The target is a DUF2795 domain-containing protein from Micrococcales, or possibly one domain of it: MSTVHGAGGADPEATLAADLAGLRVALAEHPFPTRQDDLIAACIGRGVPARLCCRLSRLTRTREYASMAEVCADIVRVEEEAHALDG

The starting binder is a nanobody: QVQLQESGGGLVQAGGSLRLSCTYSGQISSIAILGWFRQAPGKERETVATIWVSGGSTQYADAVKGRFTISRDNAKDTVYLEMNSLKPEDTAVYYCASFNVDGRGNGTINWGQGTQVTVSS

In silico complex, binder last:
Amino acid sequence: MSTVHGAGGADPEATLAADLAGLRVALAEHPFPTRQDDLIAACIGRGVPARLCCRLSRLTRTREYASMAEVCADIVRVEEEAHALDG
Amino acid sequence: QVQLQESGGGLVQAGGSLRLSCTYSGQISSIAILGWFRQAPGKERETVATIWVSGGSTQYADAVKGRFTISRDNAKDTVYLEMNSLKPEDTAVYYCASFNVDGRGNGTINWGQGTQVTVSS
């Protein structure tokens, strides 16, 4: 299977930024506080690309988020940790 | 990829009950979430209920809490939506969907064709 993230040619930082922007749009009316389960369910229902749902699926299932900013920050943290392990 | 087939829709009087079924097949070992979604004419599709395959955790839209129940029969590869105390506002096409994640973390979303539920007053 493919070992790369995102579509061909795009750098990972640009892809992450685009994904976060897409999530902000998709979840603009989503009520907070929320959990990972609620976020993924909302995104599937709104028909977002599966890659956005995957960003959410990597978050801790038990964490409660007070705002979209907290969700986005945690997505960035998870992505940064994944890159630090691989270099 | 996953194929999903809904059944059990129909016409029912307000206050009545209906059970939807969704049989899934194909690459089912990678399914992480199964769910029911609905779309009424002129409205955006909305989440009704979801269930995580691992652990069975469920999530419901506020509008259906206490009235609808999602469940899964692992032996029959089927997810159900039990709908009780139905209201005219529950009238919609109901879709079954799966969110699949493979061992590398790549995801896909698969949709059924939908089944009509009509609740008359």

The site is mostly helical. Target Ile44 lies against binder Phe37, Phe99, Ile109 and Trp111, while the binder's CDR2 loop meets a charged area around target Asp37, Asp38 and Arg61. Numbering is sequential along each chain, not by an antibody scheme. All structures and binding effects described here are computed, not measured. Each design modifies the best one so far, called the reference.

## Design 1: G107V

Binder Gly107, in CDR3, grazes target Ala50 and Cys54. With valine, the predicted interface is far worse than that of the reference. No reliable pose emerges, possibly because a branched side chain does not fit so close to the helix.

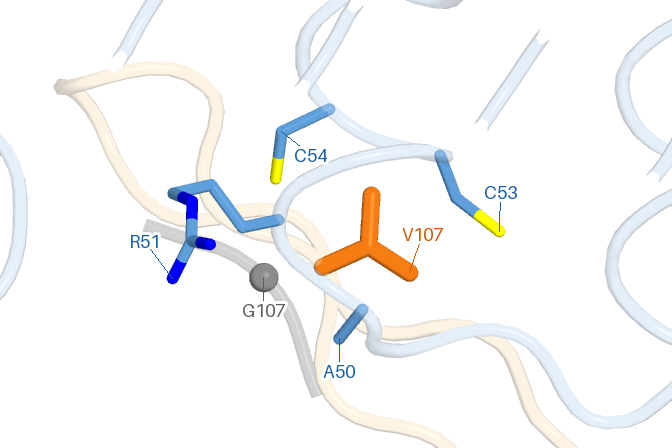
G107V overlaid on the earlier pose, with the old residue gray, the new one orange, and target Ala50, Arg51, Cys53 and Cys54 blue. Dashes in these pictures mark polar contacts in a single prediction; the description keeps to bonds found in a majority of the models.

## Design 2: F99M

Binder Phe99, in CDR3, rests against target Ile44, Cys53, Cys54 and Ser57. The prediction is that F99M does little to binding, so the reference stands. Methionine keeps all these contacts except target Ser57, which binder Trp52 picks up, suggesting that the ring is dispensable.

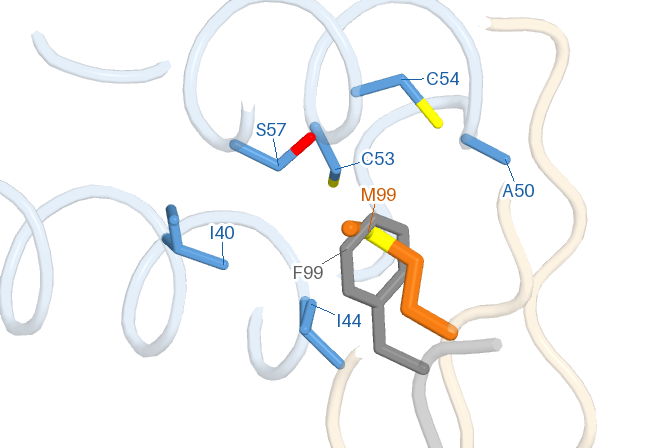
F99M with target Ile44, Cys53, Cys54 and Ser57.

## Design 3: I33S and S57V

Binder Ile33, in CDR1, contacts target Ile40, and binder Ser57, in CDR2, hydrogen-bonds to target Asp37. Modelled binding after both changes is much reduced. The pose is uncertain, and the loss of either interaction could be responsible.

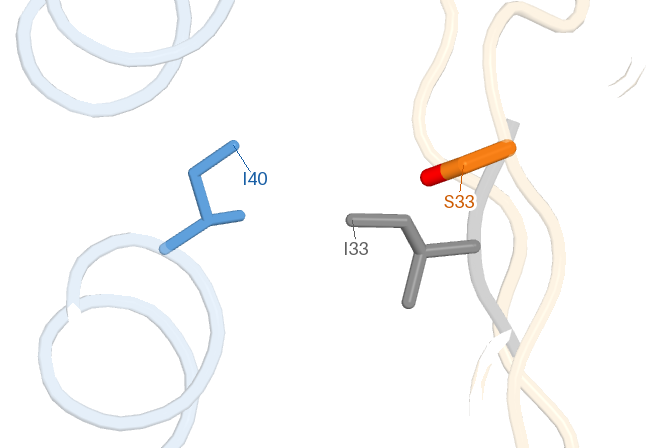
I33S with target Ile40.

## Design 4: F99L and I109A

Both CDR3 side chains touch target Ile44, and binder Ile109 also reaches target Ala50. The interface with this pair is predicted to be worse than the reference's. No dependable pose results. Shrinking both may leave too little hydrophobic contact, though this design cannot separate their effects.

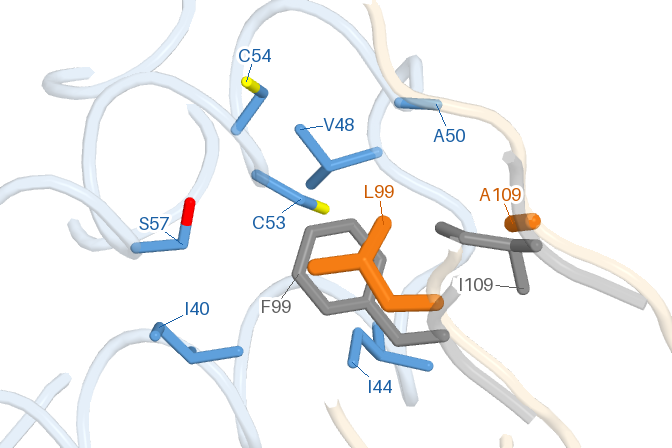
F99L and I109A with target Ile44, Ala50, Cys53 and Cys54.

## Design 5: I109W

Tryptophan replaces binder Ile109, which covers target Ile44 and Ala50. The prediction is that it sharply reduces binding. The binder cannot be placed with confidence, plausibly because the indole is too bulky.

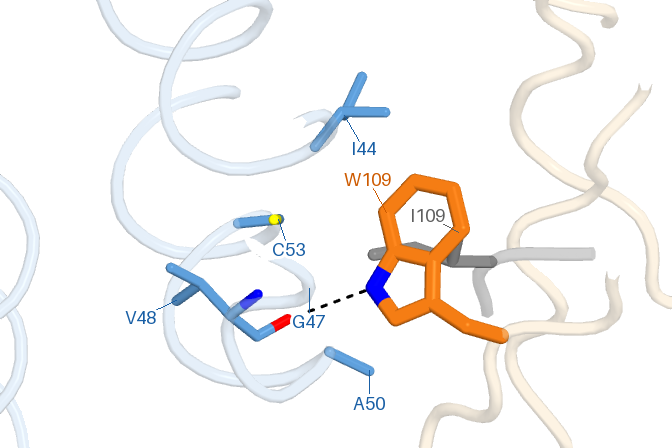
I109W with target Ile44, Val48 and Ala50.

## Design 6: I33Q, R104Q and I109Y

Binder Ile33 and Ile109 together contact target Ile40, Ile44 and Ala50, while Arg104 in CDR3 has no lasting partner. Computed binding after these changes is reduced. The pose is unresolved. Losing the aliphatic contacts is a likely cause, but no change is isolated.

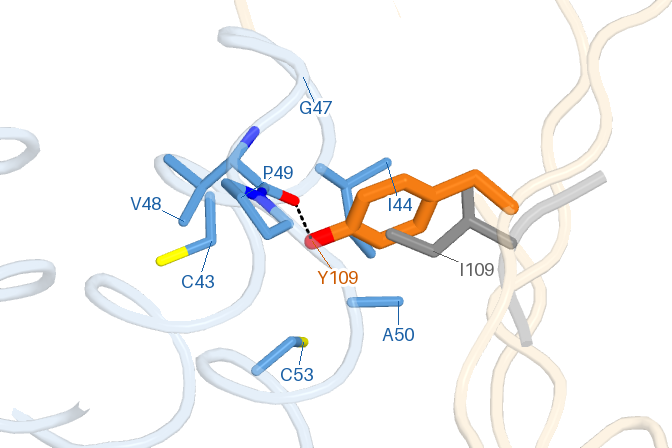
I109Y with target Ile44, Val48 and Ala50.

## Design 7: F99L

Leucine alone now replaces binder Phe99, the partner of target Ile44, Cys53, Cys54 and Ser57. The predicted interface is better, and this design becomes the reference.

Leu99 retains only target Cys53. Elsewhere, binder Arg45 gains a hydrogen bond to the backbone of target Gly45, and binder Trp52 reaches target Ser57. Target Asp37 exchanges its contacts with binder Trp52 and Ser57 for one with Gln59. The smaller side chain may let the binder settle differently. The result also implicates I109A in design 4.

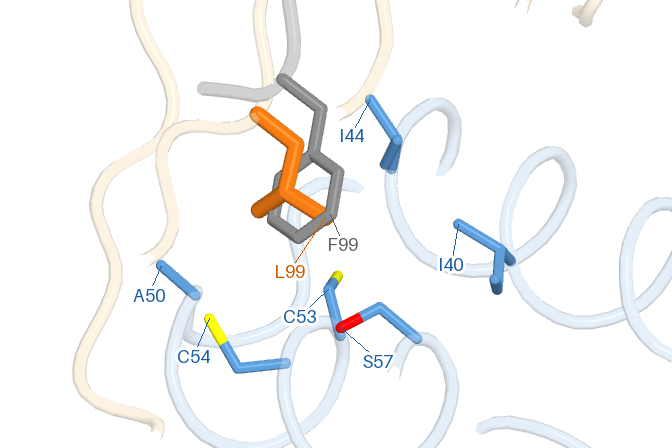
F99L with target Ile44, Cys53, Cys54 and Ser57.

## Design 8: G55S

Binder Gly55, in CDR2, makes no consistent target contact. Serine is predicted to reduce binding. It brushes target Arg61, while binder Thr50 loses contact with target Ala41. The loop may depend on glycine's backbone freedom.

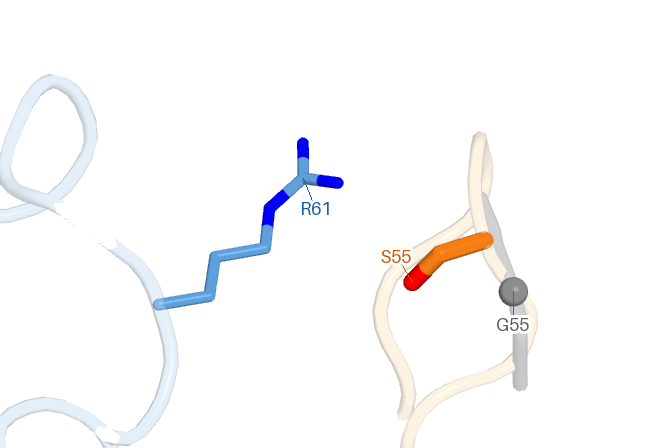
G55S with target Arg61.

## Design 9: W52Y, S54M and L99I

Binder Trp52 lies against target Ile40, Ser57 and Arg61, binder Ser54 makes a backbone hydrogen bond to that arginine, and binder Leu99 touches target Cys53. Expected binding after these changes is greatly reduced. Without a reliable pose, the loss cannot be traced to any one of them.

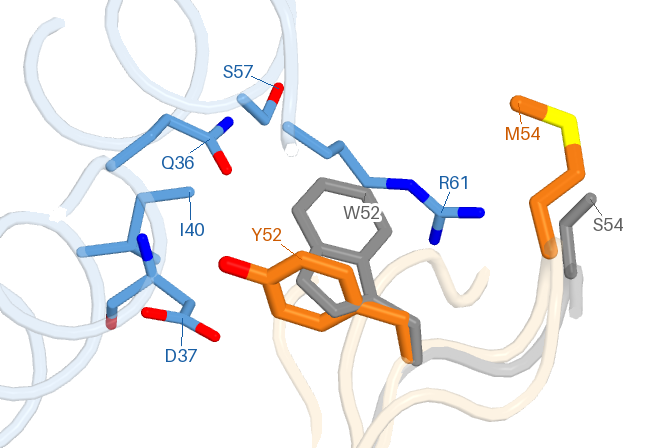
W52Y and S54M overlaid on the earlier pose, with target Asp37, Ile40, Ser57 and Arg61.

## Design 10: N100Y

Binder Asn100, in CDR3, has no stable partner on the target. With tyrosine, the computed interface is worse than that of the reference. The new residue only skims target Cys54, and the contacts do not explain the decline.

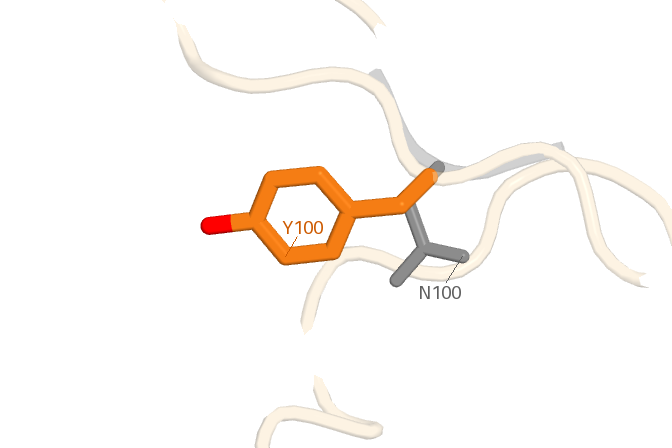
N100Y, with no target residue near enough to draw.

## Design 11: G107N

Asparagine replaces binder Gly107, which lightly touches target Ala50 and Cys54. The prediction is a large loss of binding. Asn107 presses against both residues, so added contact is not necessarily useful. Its amide may be too large or too polar for this spot.

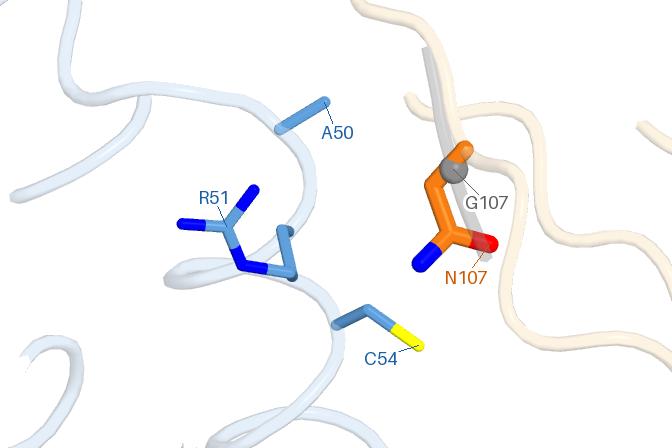
G107N with target Ala50, Arg51 and Cys54.

## Design 12: A32I and V101D

Binder Ala32, in CDR1, has no persistent contact, and Val101, in CDR3, rests on target Cys54. Modelled binding after the pair is improved, and both changes enter the reference.

Asp101 keeps the cysteine contact and adds a salt bridge to target Arg58. Ile32 grazes target Ser57, and binder Leu99 now reaches target Cys54. Charge pairing is a plausible reason for the gain, although neither change is tested alone.

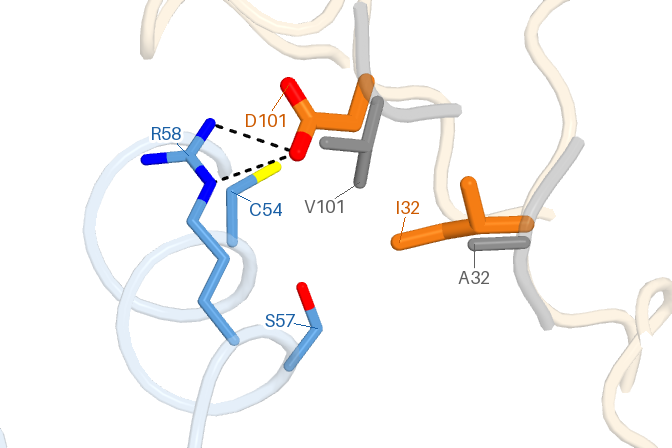
V101D and A32I with target Cys54, Ser57 and Arg58.

## Design 13: D101I

Binder Asp101 touches target Cys54 and pairs with target Arg58. With isoleucine, the predicted interface is far worse than the reference's. Ile101 still meets the cysteine, but binder Leu99 no longer does, and the salt bridge is gone. This supports the inference that charge matters more here than hydrophobic bulk.

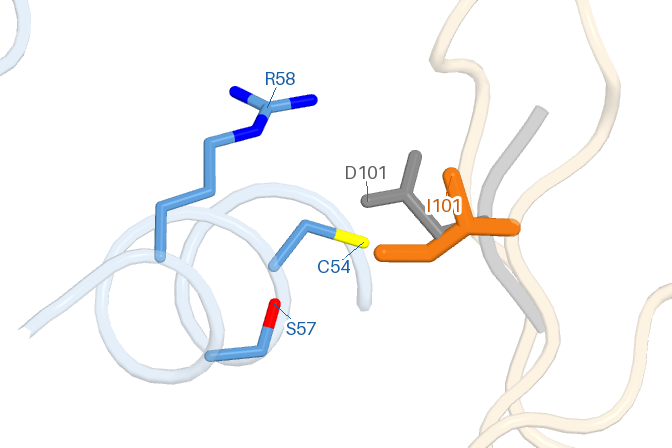
D101I with target Cys54, Ser57 and Arg58.

## Design 14: W52K

In the current reference, binder Trp52 hydrogen-bonds to target Asp37 and contacts target Ile40, Ser57 and Arg61. Lysine is predicted to leave binding about the same, and is not kept. It forms a salt bridge with target Asp37 and a hydrogen bond to target Gln36. These may offset the lost ring packing and the loss of binder Ser54's bond to target Arg61.

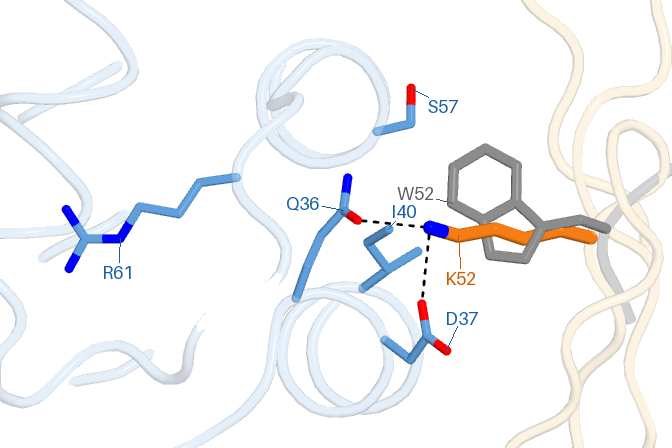
W52K with target Gln36, Asp37, Ile40 and Arg61.

## Design 15: I33F, S54A and I109W

Binder Ile33 contacts target Ile40, binder Ser54 bonds to target Arg61, and binder Ile109 covers target Ile44 and Ala50. Computed binding after these changes is much reduced. No clear pose is found. I109W could suffice to explain this, given design 5, so the other changes cannot be judged.

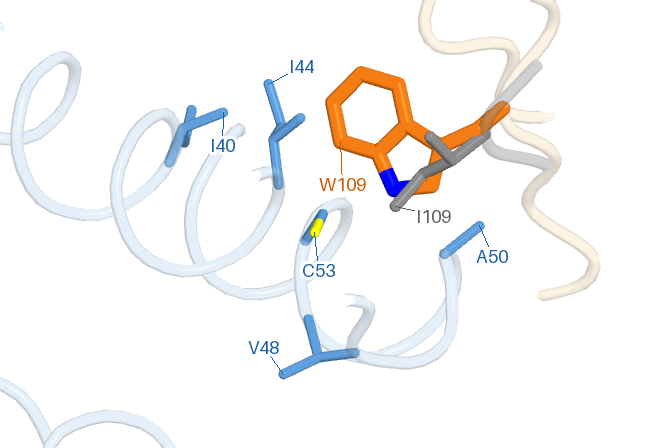
I109W with target Ile40, Ile44 and Ala50.

## Design 16: S54D, G107A and T108S

Binder Ser54 makes a backbone hydrogen bond to target Arg61. In CDR3, Gly107 skims target Ala50 and Cys54, and Thr108 just reaches the same alanine. The predicted interface is better than that of the reference, and all three changes are kept.

Asp54 retains the backbone bond and adds a salt bridge to target Arg61, Ala107 sits against target Ala50 and Cys54, and Ser108 stays peripheral. Binder Trp52 loses its bond to target Asp37. The new charge pair may help, as may a methyl group fitting where valine and asparagine seem not to, but their shares are unknown.

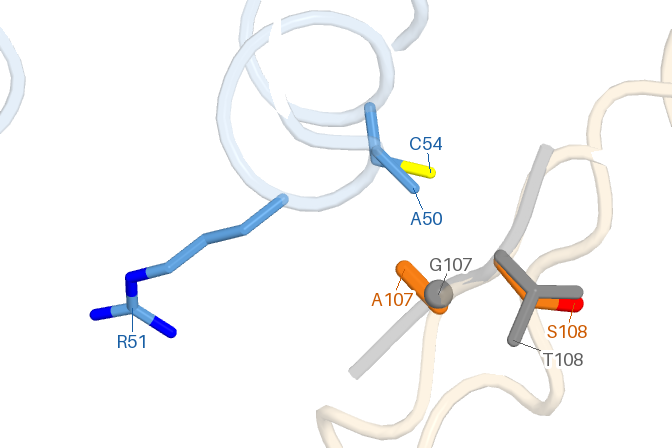
G107A and T108S with target Ala50, Arg51 and Cys54.

## What the predictions favor

Design 16 is the best overall, with a confidently modelled interface and far better predicted binding than the start. It carries A32I, S54D, F99L, V101D, G107A and T108S.

Final sequence: QVQLQESGGGLVQAGGSLRLSCTYSGQISSIIILGWFRQAPGKERETVATIWVDGGSTQYADAVKGRFTISRDNAKDTVYLEMNSLKPEDTAVYYCASLNDDGRGNASINWGQGTQVTVSS

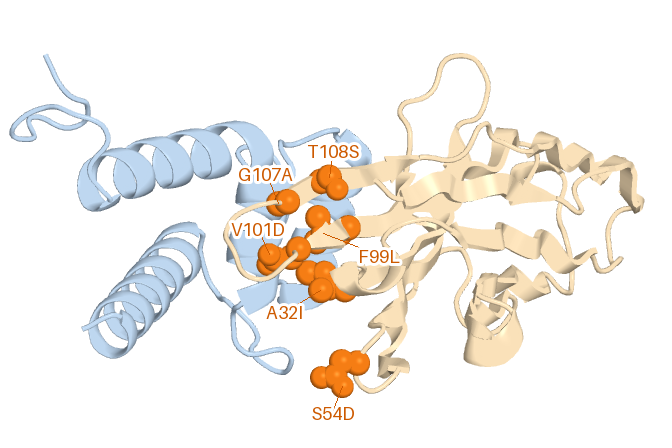
The final complex, with the target pale blue, the binder pale orange and the changed side chains as orange spheres.

The predictions favor a closely fitted hydrophobic center. Binder Phe37, Leu99, Ile109 and Trp111 surround target Ile44 in the final model, and binder Ile33 covers target Ile40. Leucine is preferred to phenylalanine at binder position 99, and position 107 suits a residue as small as glycine or alanine.

Around this center, they favor acidic residues facing the target's arginines, with binder Asp101 at target Arg58 and, less certainly, binder Asp54 at target Arg61. Binder Arg45 and Thr47 hydrogen-bond to the target backbone, and binder Gln59 to target Asp38. Binder position 52 accepts either tryptophan packing or lysine charge pairing.

In the binder, the predictions argue against valine or asparagine at 107, isoleucine at 101, serine at 55 and tyrosine at 100. Every design that replaces Ile109 or Ile33 also fares worse, although of those changes only I109W is tested alone.